The starting design was a 117-residue nanobody that found no well-defined position on its target, a tail assembly chaperone from Alphaproteobacteria. All structures were modelled, and all effects on binding were predicted from those models rather than measured.

Target sequence: MDFDDQLRRYFGTDDPTTVTPAALEAGIDRMKVDFGMEKDKGRKFALWALMYMLGAAPDLDVAFSDEADRNTARDFMDMMAKTQGGG

Starting nanobody: QVQLVESGGGLVQAGGSLRLSCAASGIPFSTTVMAWYRQDPGKQRALVARIALLDVAIYDDSVKGRFTISRDNAKNTVHLQMNSLKPEDTAVYYCNARSPMGPPQYWGQGTQVTVSS

This is the structural model for those sequences.
């Protein structure tokens, strides 16, 4: 998963500190549209994961209809919590 | 119950510095998106700085290079280091916490920052 390529695709930069709040919101909205249209499970999860790390992911019941995919997302969230010093 | 308690505001001369702190409880802090907003008299609250997971930080253009947002996950605290303060920075500053997946979100009571010329 190459977040720098996705950041350039949606925000025109691989440095998120250069993105204004308005540009961040617009790019996230476009990511949500692409997420809804994406049929490949791997790419769909990668989009969700980036939105999650940017603080703007859709809720799991909205994002994934398949319980297996929701469980994969929960595993990712647990991994991120351990990496972030878990609460 | 979620509590956000801001501190560190006050009166400072232009060119000076302040460090705002926000202590959070009742949330899974390490996976919470933390932010500082400001409210000018007669205006809506505006984003000043936001820090997401993996410490990805976003700043309003007017504060880039002068303000730094940081988080201490061990102490459940977010900070805003405010350097080179200008009279235009005068506002009430609010701590904000939200899930990476949107609502719910929570606000502190605010802390006044006043920068005199």
């Amino acid at each position: 998963m190459d977040f720098d390529d996705q950041l350039r695709r949606y925000f025109g930069t691989d440095d998120p500190t250069t993105v204004t709040p308005a540009a961040l919101e617009a790019g996230i909205d476009r990511m949500k549209v692409d997420f809804g249209m994406e049929k490949d499970k791997g790419r769909k999860f990668a989009l969700w994961a980036l939105m999650y790390m940017l603080g703007a992911a859709p809720d799991l019941d909205v994002a994934f209809s398949d319980e297996a995919d929701r469980n994969t997302a929960r595993d990712f969230m647990d991994m991120m919590a351990k990496t972030q010093g878990g609460g | 119950q979620v509590q956000l308690v801001e501190s560190g505001g006050g009166l400072v001369q232009a060119g000076g510095s302040l460090r705002l702190s926000c202590a959070a409880s009742g949330i899974p802090f390490s996976t919470t998106v933390m932010a500082w907003y400001r409210q000018d008299p007669g205006k809506q609250r505006a984003l000043v700085a936001r820090i997401a997971l993996l410490d990805v930080a976003i700043y309003d253009d007017s504060v880039k290079g002068r303000f730094t947002i940081s988080r201490d996950n061990a102490k459940n605290t977010v900070h805003l280091q405010m350097n080179s303060l200008k009279p235009e920075d005068t506002a009430v500053y609010y701590c904000n916490a939200r899930s990476p997946m949107g609502p719910p979100q929570y606000w502190g009571q605010g802390t006044q920052v006043t920068v005199s010329s």

Numbering runs sequentially along each chain, not by an antibody scheme. Residues belong to the binder unless marked as the target's.

## Design 1: p.Ser30Thr and p.Ser99Val

With p.Ser30Thr in CDR1 and p.Ser99Val in CDR3, predicted binding got worse. Both serines gave way to branched side chains, but neither model was reliable enough for contacts to explain the loss. The starting design remained the current lead.

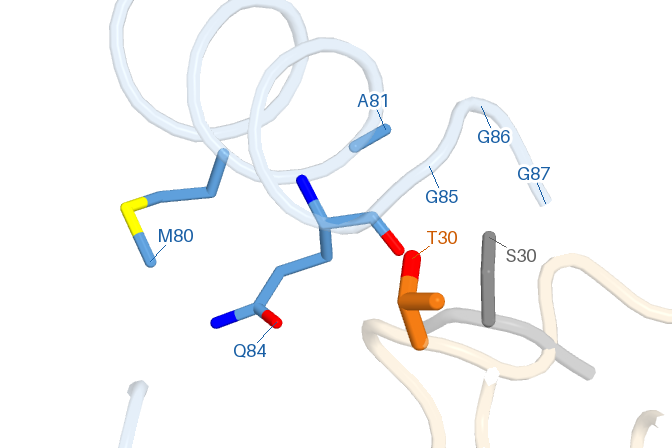
The p.Ser30Thr site near target Met80, Ala81 and Gln84, with the old side chain gray, the new one orange and target residues blue. Each close-up shows one of several predicted models, with close polar atoms joined by dashes; only those that persist from model to model count as bonds in the text.

## Design 2: p.Val33Ala

The p.Val33Ala variant, modelled with the target, was seemingly a weaker binder. Trimming this CDR1 side chain to a methyl group left the placement uncertain, and Val33 was kept.

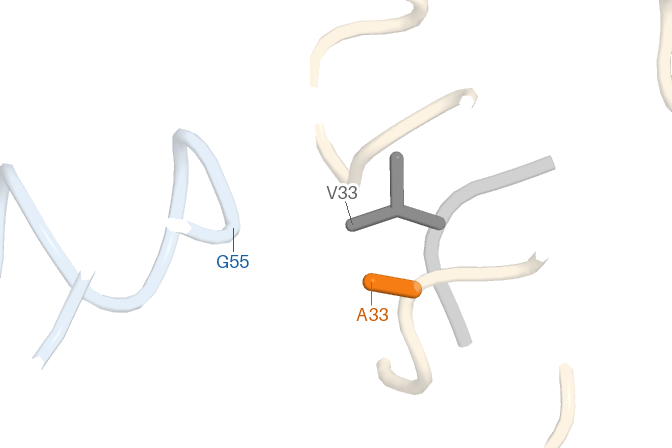
The p.Val33Ala site beside target Gly55.

## Design 3: p.Val56Trp

Compared with the current lead, p.Val56Trp was predicted to bind better. The previously unsettled nanobody now took a defined position, with Trp56 in CDR2 lying against target Pro16, Leu50, Met53 and Leu54. The broad indole ring probably covered this hydrophobic patch as the smaller valine could not. This design became the current lead.

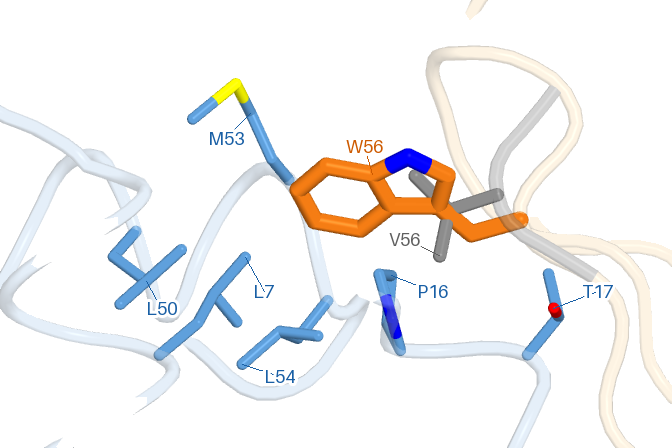
The p.Val56Trp site among target Pro16, Leu50, Met53 and Leu54.

## Design 4: p.Val33Ser and p.Leu54His

Carrying p.Val33Ser and p.Leu54His, the nanobody was expected to bind far less readily. Val33 had grazed target Gly55, while Leu54 in CDR2 had rested on target Met80 and made a backbone hydrogen bond to target Gln84. With both positions more polar, the defined placement vanished. Lost hydrophobic contact was a plausible cause, though neither mutation was isolated. Both were dropped.

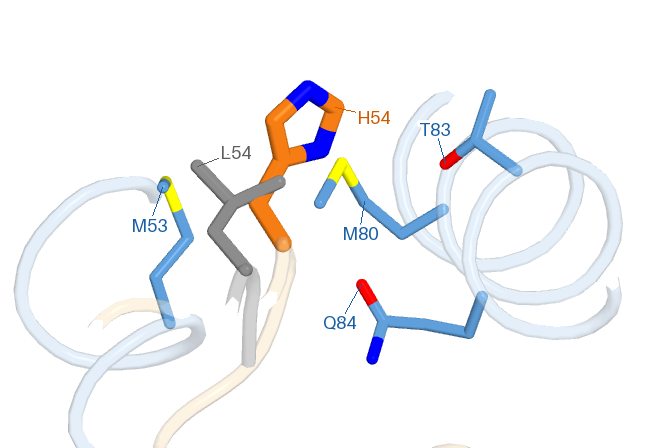
The p.Leu54His site near target Met53, Met80 and Gln84.

## Design 5: p.Ser30Glu

After p.Ser30Glu, the modelled complex stayed about as strong as before. Ser30 had leaned on target Gln84; glutamate kept that contact, added a backbone hydrogen bond to it and reached target Gly85. Elsewhere, contacts came and went, with Arg50 and Arg98 losing hydrogen bonds to the target backbone. Gains and losses may have cancelled, and Ser30 stayed.

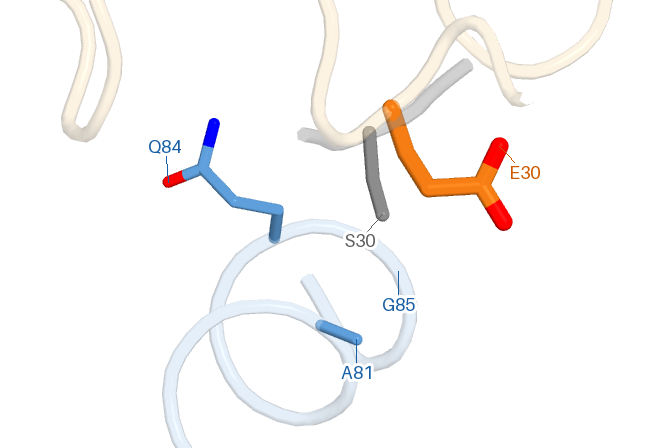
The p.Ser30Glu site near target Ala81, Gln84 and Gly85.

## Design 6: p.Pro100Ala

When p.Pro100Ala was introduced, the predicted verdict was severe impairment. Pro100 in CDR3 had sat against target Tyr52 and Gly55, its backbone hydrogen-bonded to those of target Ala56 and Ala57. The alanine variant could not be placed reliably and was discarded. In this background, proline's rigid ring may have been holding the loop in shape.

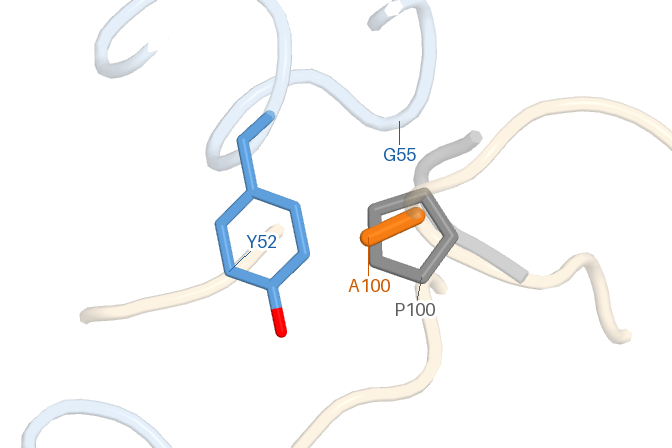
The p.Pro100Ala site beside target Tyr52 and Gly55.

## Design 7: p.Tyr59Asp and p.Ser99Leu

As for p.Tyr59Asp with p.Ser99Leu, computed binding got worse. Both sites stayed peripheral, position 59 of CDR2 near target Pro21 and position 99 near target Gly55. Arg50 gained a salt bridge to target Glu25 but lost its hydrogen bond to the backbone of target Leu54, and Pro100 lost contacts with target Gly55 and Ala56. The salt bridge apparently did not compensate, and the current lead stood.

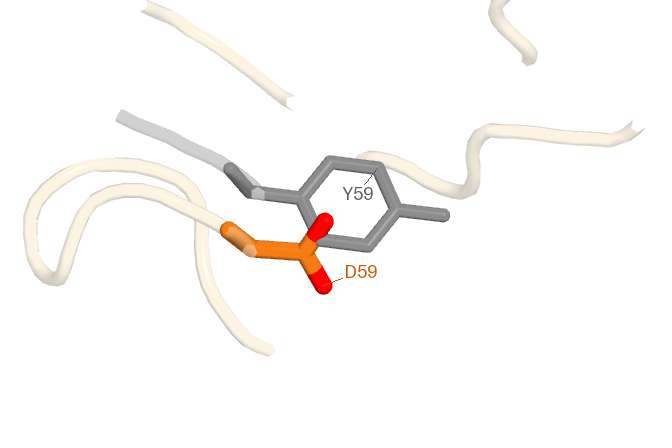
The p.Tyr59Asp site, with no target residue close enough to draw.

## Design 8: p.Ser30Thr and p.Ser99Tyr

The variant with p.Ser30Thr and p.Ser99Tyr was modelled as a weaker binder. Thr30 added a backbone hydrogen bond to target Gln84 and contact with target Gly85, whereas Tyr99, like serine, only brushed target Gly55. Despite other gains, Arg50 lost its bond to target Leu54 and Pro100 its packing against target Gly55. These mixed changes gave no clear explanation, and neither mutation was kept.

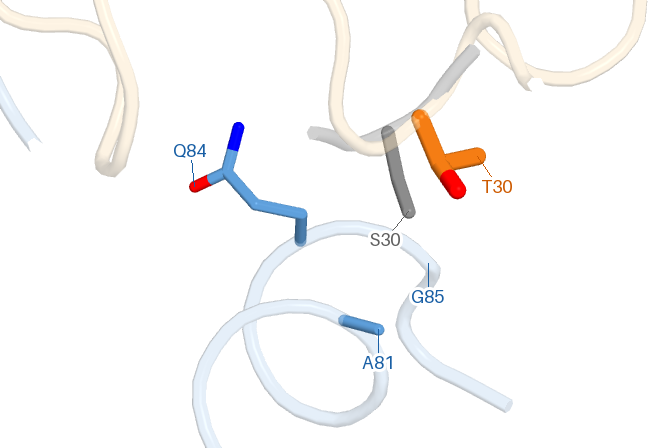
The p.Ser30Thr site near target Ala81, Gln84 and Gly85.

## Design 9: p.Trp56Val and p.Ile58Glu

Against the current lead, p.Trp56Val with p.Ile58Glu was predicted to be far worse. The first removed the indole from its hydrophobic patch, and the second put a charge where Ile58 had met target Pro21 and Leu24. Either could have undermined CDR2's nonpolar footing. The variant lost its defined position and was set aside.

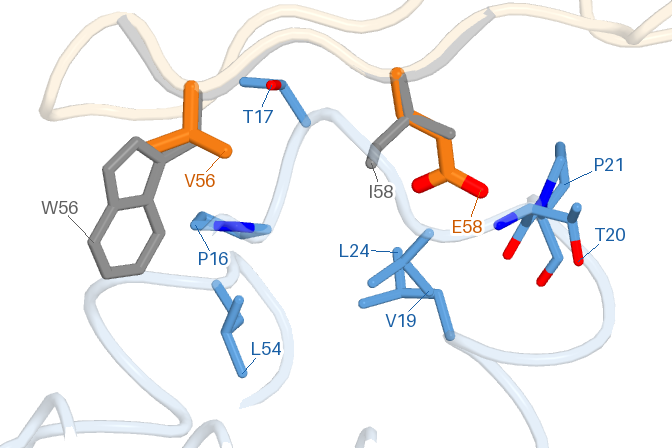
The p.Trp56Val and p.Ile58Glu variant laid onto the earlier design's pose, near target Pro16, Pro21, Leu24 and Leu54.

## Design 10: p.Asp55Met and p.Arg98Tyr

Bearing p.Asp55Met and p.Arg98Tyr, the nanobody was expected to bind much less readily. Asp55 in CDR2 had only skimmed target Gln84, but Arg98 in CDR3 had hydrogen-bonded to the backbone of target Gly55. No dependable placement remained. A stiff aromatic ring may have been unable to reproduce that bond, although Met55 could also have been responsible. Both were rejected.

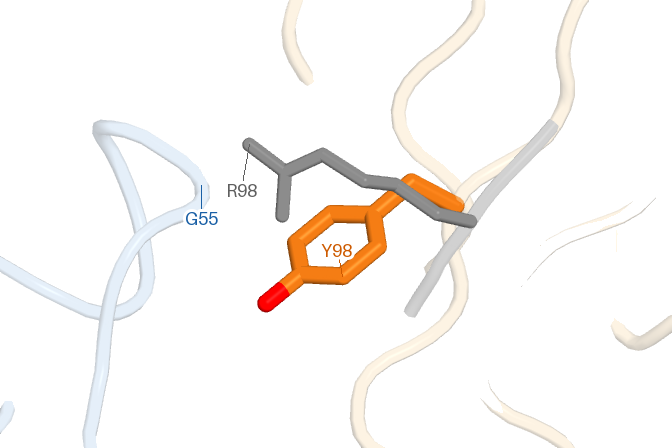
The p.Arg98Tyr site laid onto the earlier design's pose, beside target Gly55.

## Design 11: p.Val33Gln and p.Tyr59Met

Owing to p.Val33Gln and p.Tyr59Met, the modelled complex weakened greatly. Val33 and Tyr59 had made only glancing contact with target Gly55 and Pro21, respectively, too little to explain why the placement became uncertain. The current lead was unchanged.

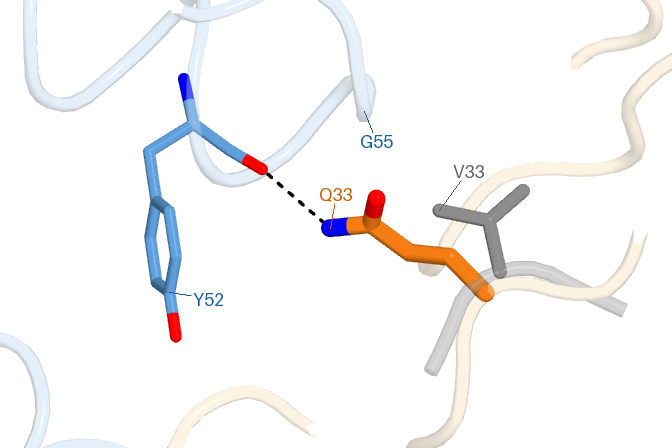
The p.Val33Gln site near target Tyr52 and Gly55.

## Design 12: p.Arg98Lys

When p.Arg98Lys was introduced, the predicted verdict was improvement. Lysine preserved the positive charge and the hydrogen bond to the backbone of target Gly55. Thr31 gained contact with target Gln84, Arg50 with target Leu24, and Gly102 bonded backbone to backbone with target Ala57, though Pro100 lost its packing against target Gly55. The slimmer side chain may have let the loops settle better. This became the current lead.

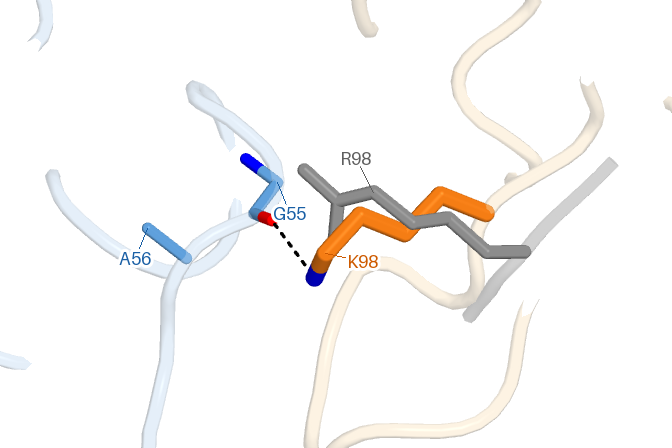
The p.Arg98Lys site beside target Gly55 and Ala56.

## Design 13: p.Ser30Glu and p.Pro100Ala

With p.Ser30Glu and p.Pro100Ala together, predicted binding got worse. Glu30 still touched target Gln84, and Ala100 retained proline's contacts with target Tyr52, Ala56 and Ala57. Only Thr31's contact with target Gln84 disappeared, a thin explanation for the decline. The pair was not adopted.

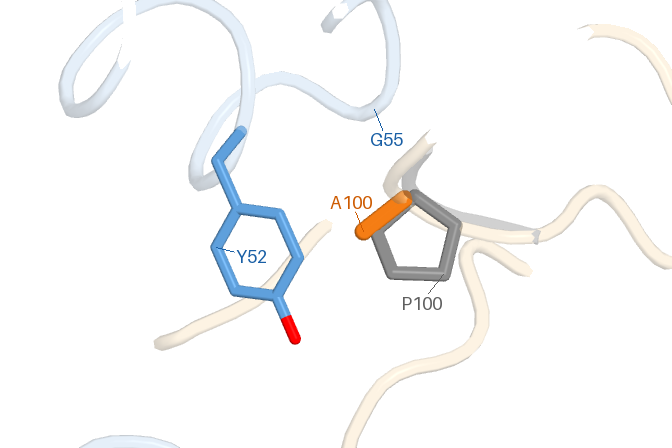
The p.Pro100Ala site with target Tyr52 and Gly55.

## Design 14: p.Pro100Ala

The variant with p.Pro100Ala alone appeared in the model to be a weaker binder. Ala100 again kept the local contacts, but Thr31 left target Gln84, and Trp56 traded target Leu7 for target Met53. Alanine thus carried a predicted cost without Glu30, perhaps through added loop flexibility, and Pro100 stayed.

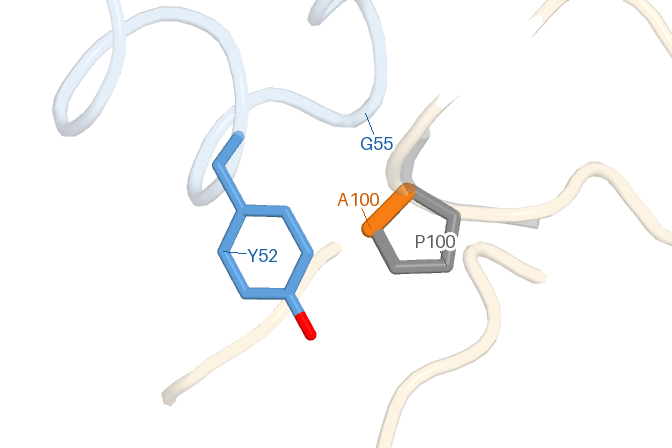
The p.Pro100Ala site next to target Tyr52 and Gly55.

## Design 15: p.Arg50Pro

Relative to the current lead, p.Arg50Pro was computed to be far worse. Arg50 in CDR2 had lain against target Leu24 and hydrogen-bonded to the backbone of target Leu54; proline scarcely reached the former. Despite new packing by Val33 and Asp60, Lys98 and Pro100 lost bonds to target Gly55 and Ala57, respectively. Proline, short and lacking a backbone NH, may have distorted the strand as well as removing contacts. Arg50 was retained.

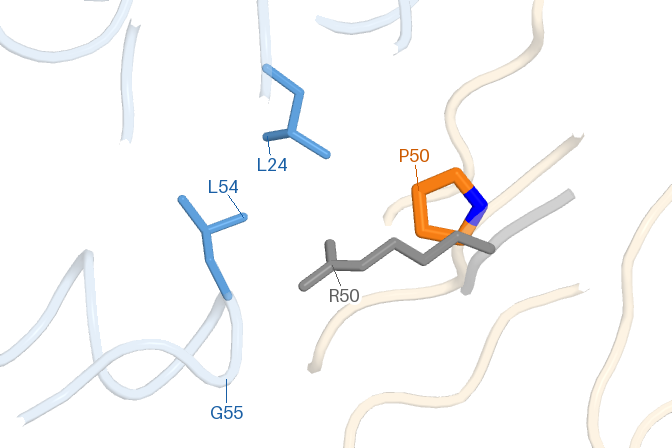
The p.Arg50Pro site near target Leu24, Leu54 and Gly55.

## Design 16: p.Ser99Glu

Carrying p.Ser99Glu, the nanobody was predicted to bind more readily. Glutamate, like serine, hardly met target Gly55, so direct contact did not explain the gain. Val33 and Lys98 gained packing against target Leu54 and Gly55, respectively, while Thr31, Arg50 and Ile58 each lost a contact. The charge may have acted indirectly on the loop's shape. This design became the current lead.

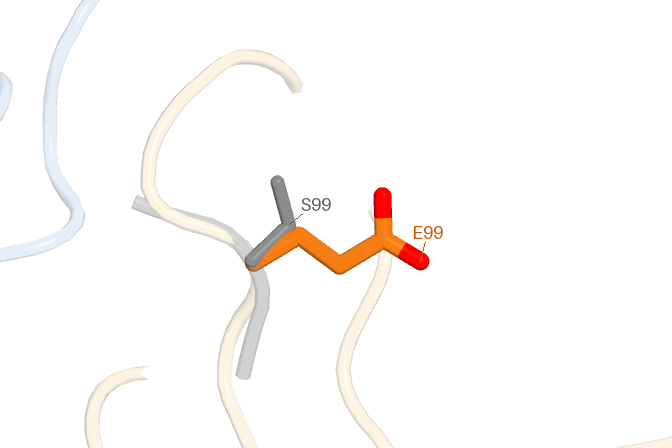
The p.Ser99Glu site, with no target residue near enough to show.

## Design 17: p.Ser30Glu and p.Pro100Ala

Owing to p.Ser30Glu and p.Pro100Ala, the modelled complex strengthened. Glu30 kept serine's packing and backbone hydrogen bond with target Gln84, and Ala100 kept proline's contacts with target Tyr52 and Ala57, so the contacts offered no explanation. The same pair had fared worse in design 13, which differed only in having Ser99. Neighbouring Glu99 may have changed what the loop needed at position 100, but neither new mutation could be credited alone. Both were carried forward.

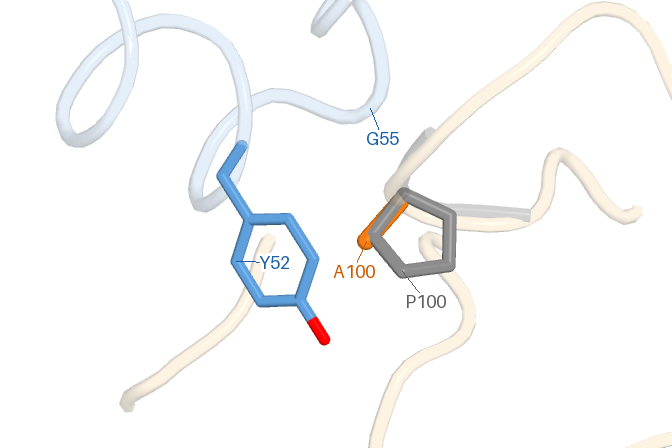
The p.Pro100Ala site alongside target Tyr52 and Gly55.

## What the predictions favored

Design 17 was the best overall, combining p.Ser30Glu, p.Val56Trp, p.Arg98Lys, p.Ser99Glu and p.Pro100Ala. It had a confidently modelled interface and was predicted to bind far better than the start.

Final nanobody: QVQLVESGGGLVQAGGSLRLSCAASGIPFETTVMAWYRQDPGKQRALVARIALLDWAIYDDSVKGRFTISRDNAKNTVHLQMNSLKPEDTAVYYCNAKEAMGPPQYWGQGTQVTVSS

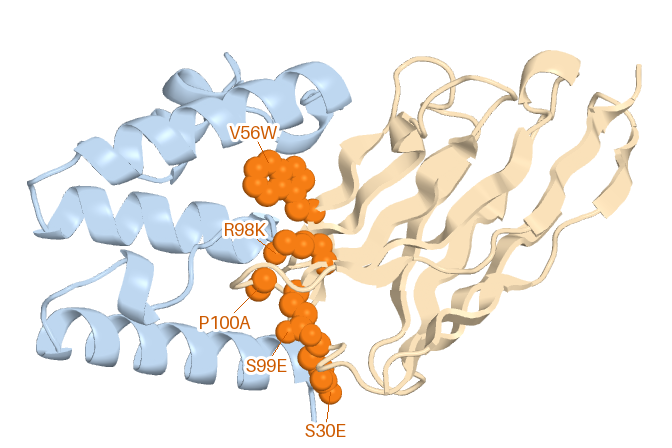
The final complex, with the target pale blue, the binder pale orange and side chains that differ from the start as orange spheres.

The predictions favored a hydrophobic CDR2, anchored by a large aromatic residue at position 56, which finally lay among target Phe3, Leu7, Phe11, Pro16 and Leu54. Around it, Leu53 and Leu54 covered target Met53 and Met80, Ile58 and the long side chain of Arg50 met target Leu24, and Val33 of CDR1 rested on target Leu54 and Gly55.

In CDR3, they favored lysine at 98 for bonding to the backbone of target Gly55, and glutamate at 99. The backbones of residues 100 and 102 paired with target Ala57, while Met101 reached target Tyr52, Leu60 and Met77. Proline was preferred at 100 alongside Ser99; alanine came out ahead only with both Glu99 and Glu30, so a rejected combination was worth retesting once its neighbour had changed.

The predictions disfavored proline at 50 and every design that replaced Val33. On the less certain evidence of paired mutations, they also argued against polar or charged residues at 54 and 58, tyrosine at 98, and hydrophobic or aromatic residues at 99.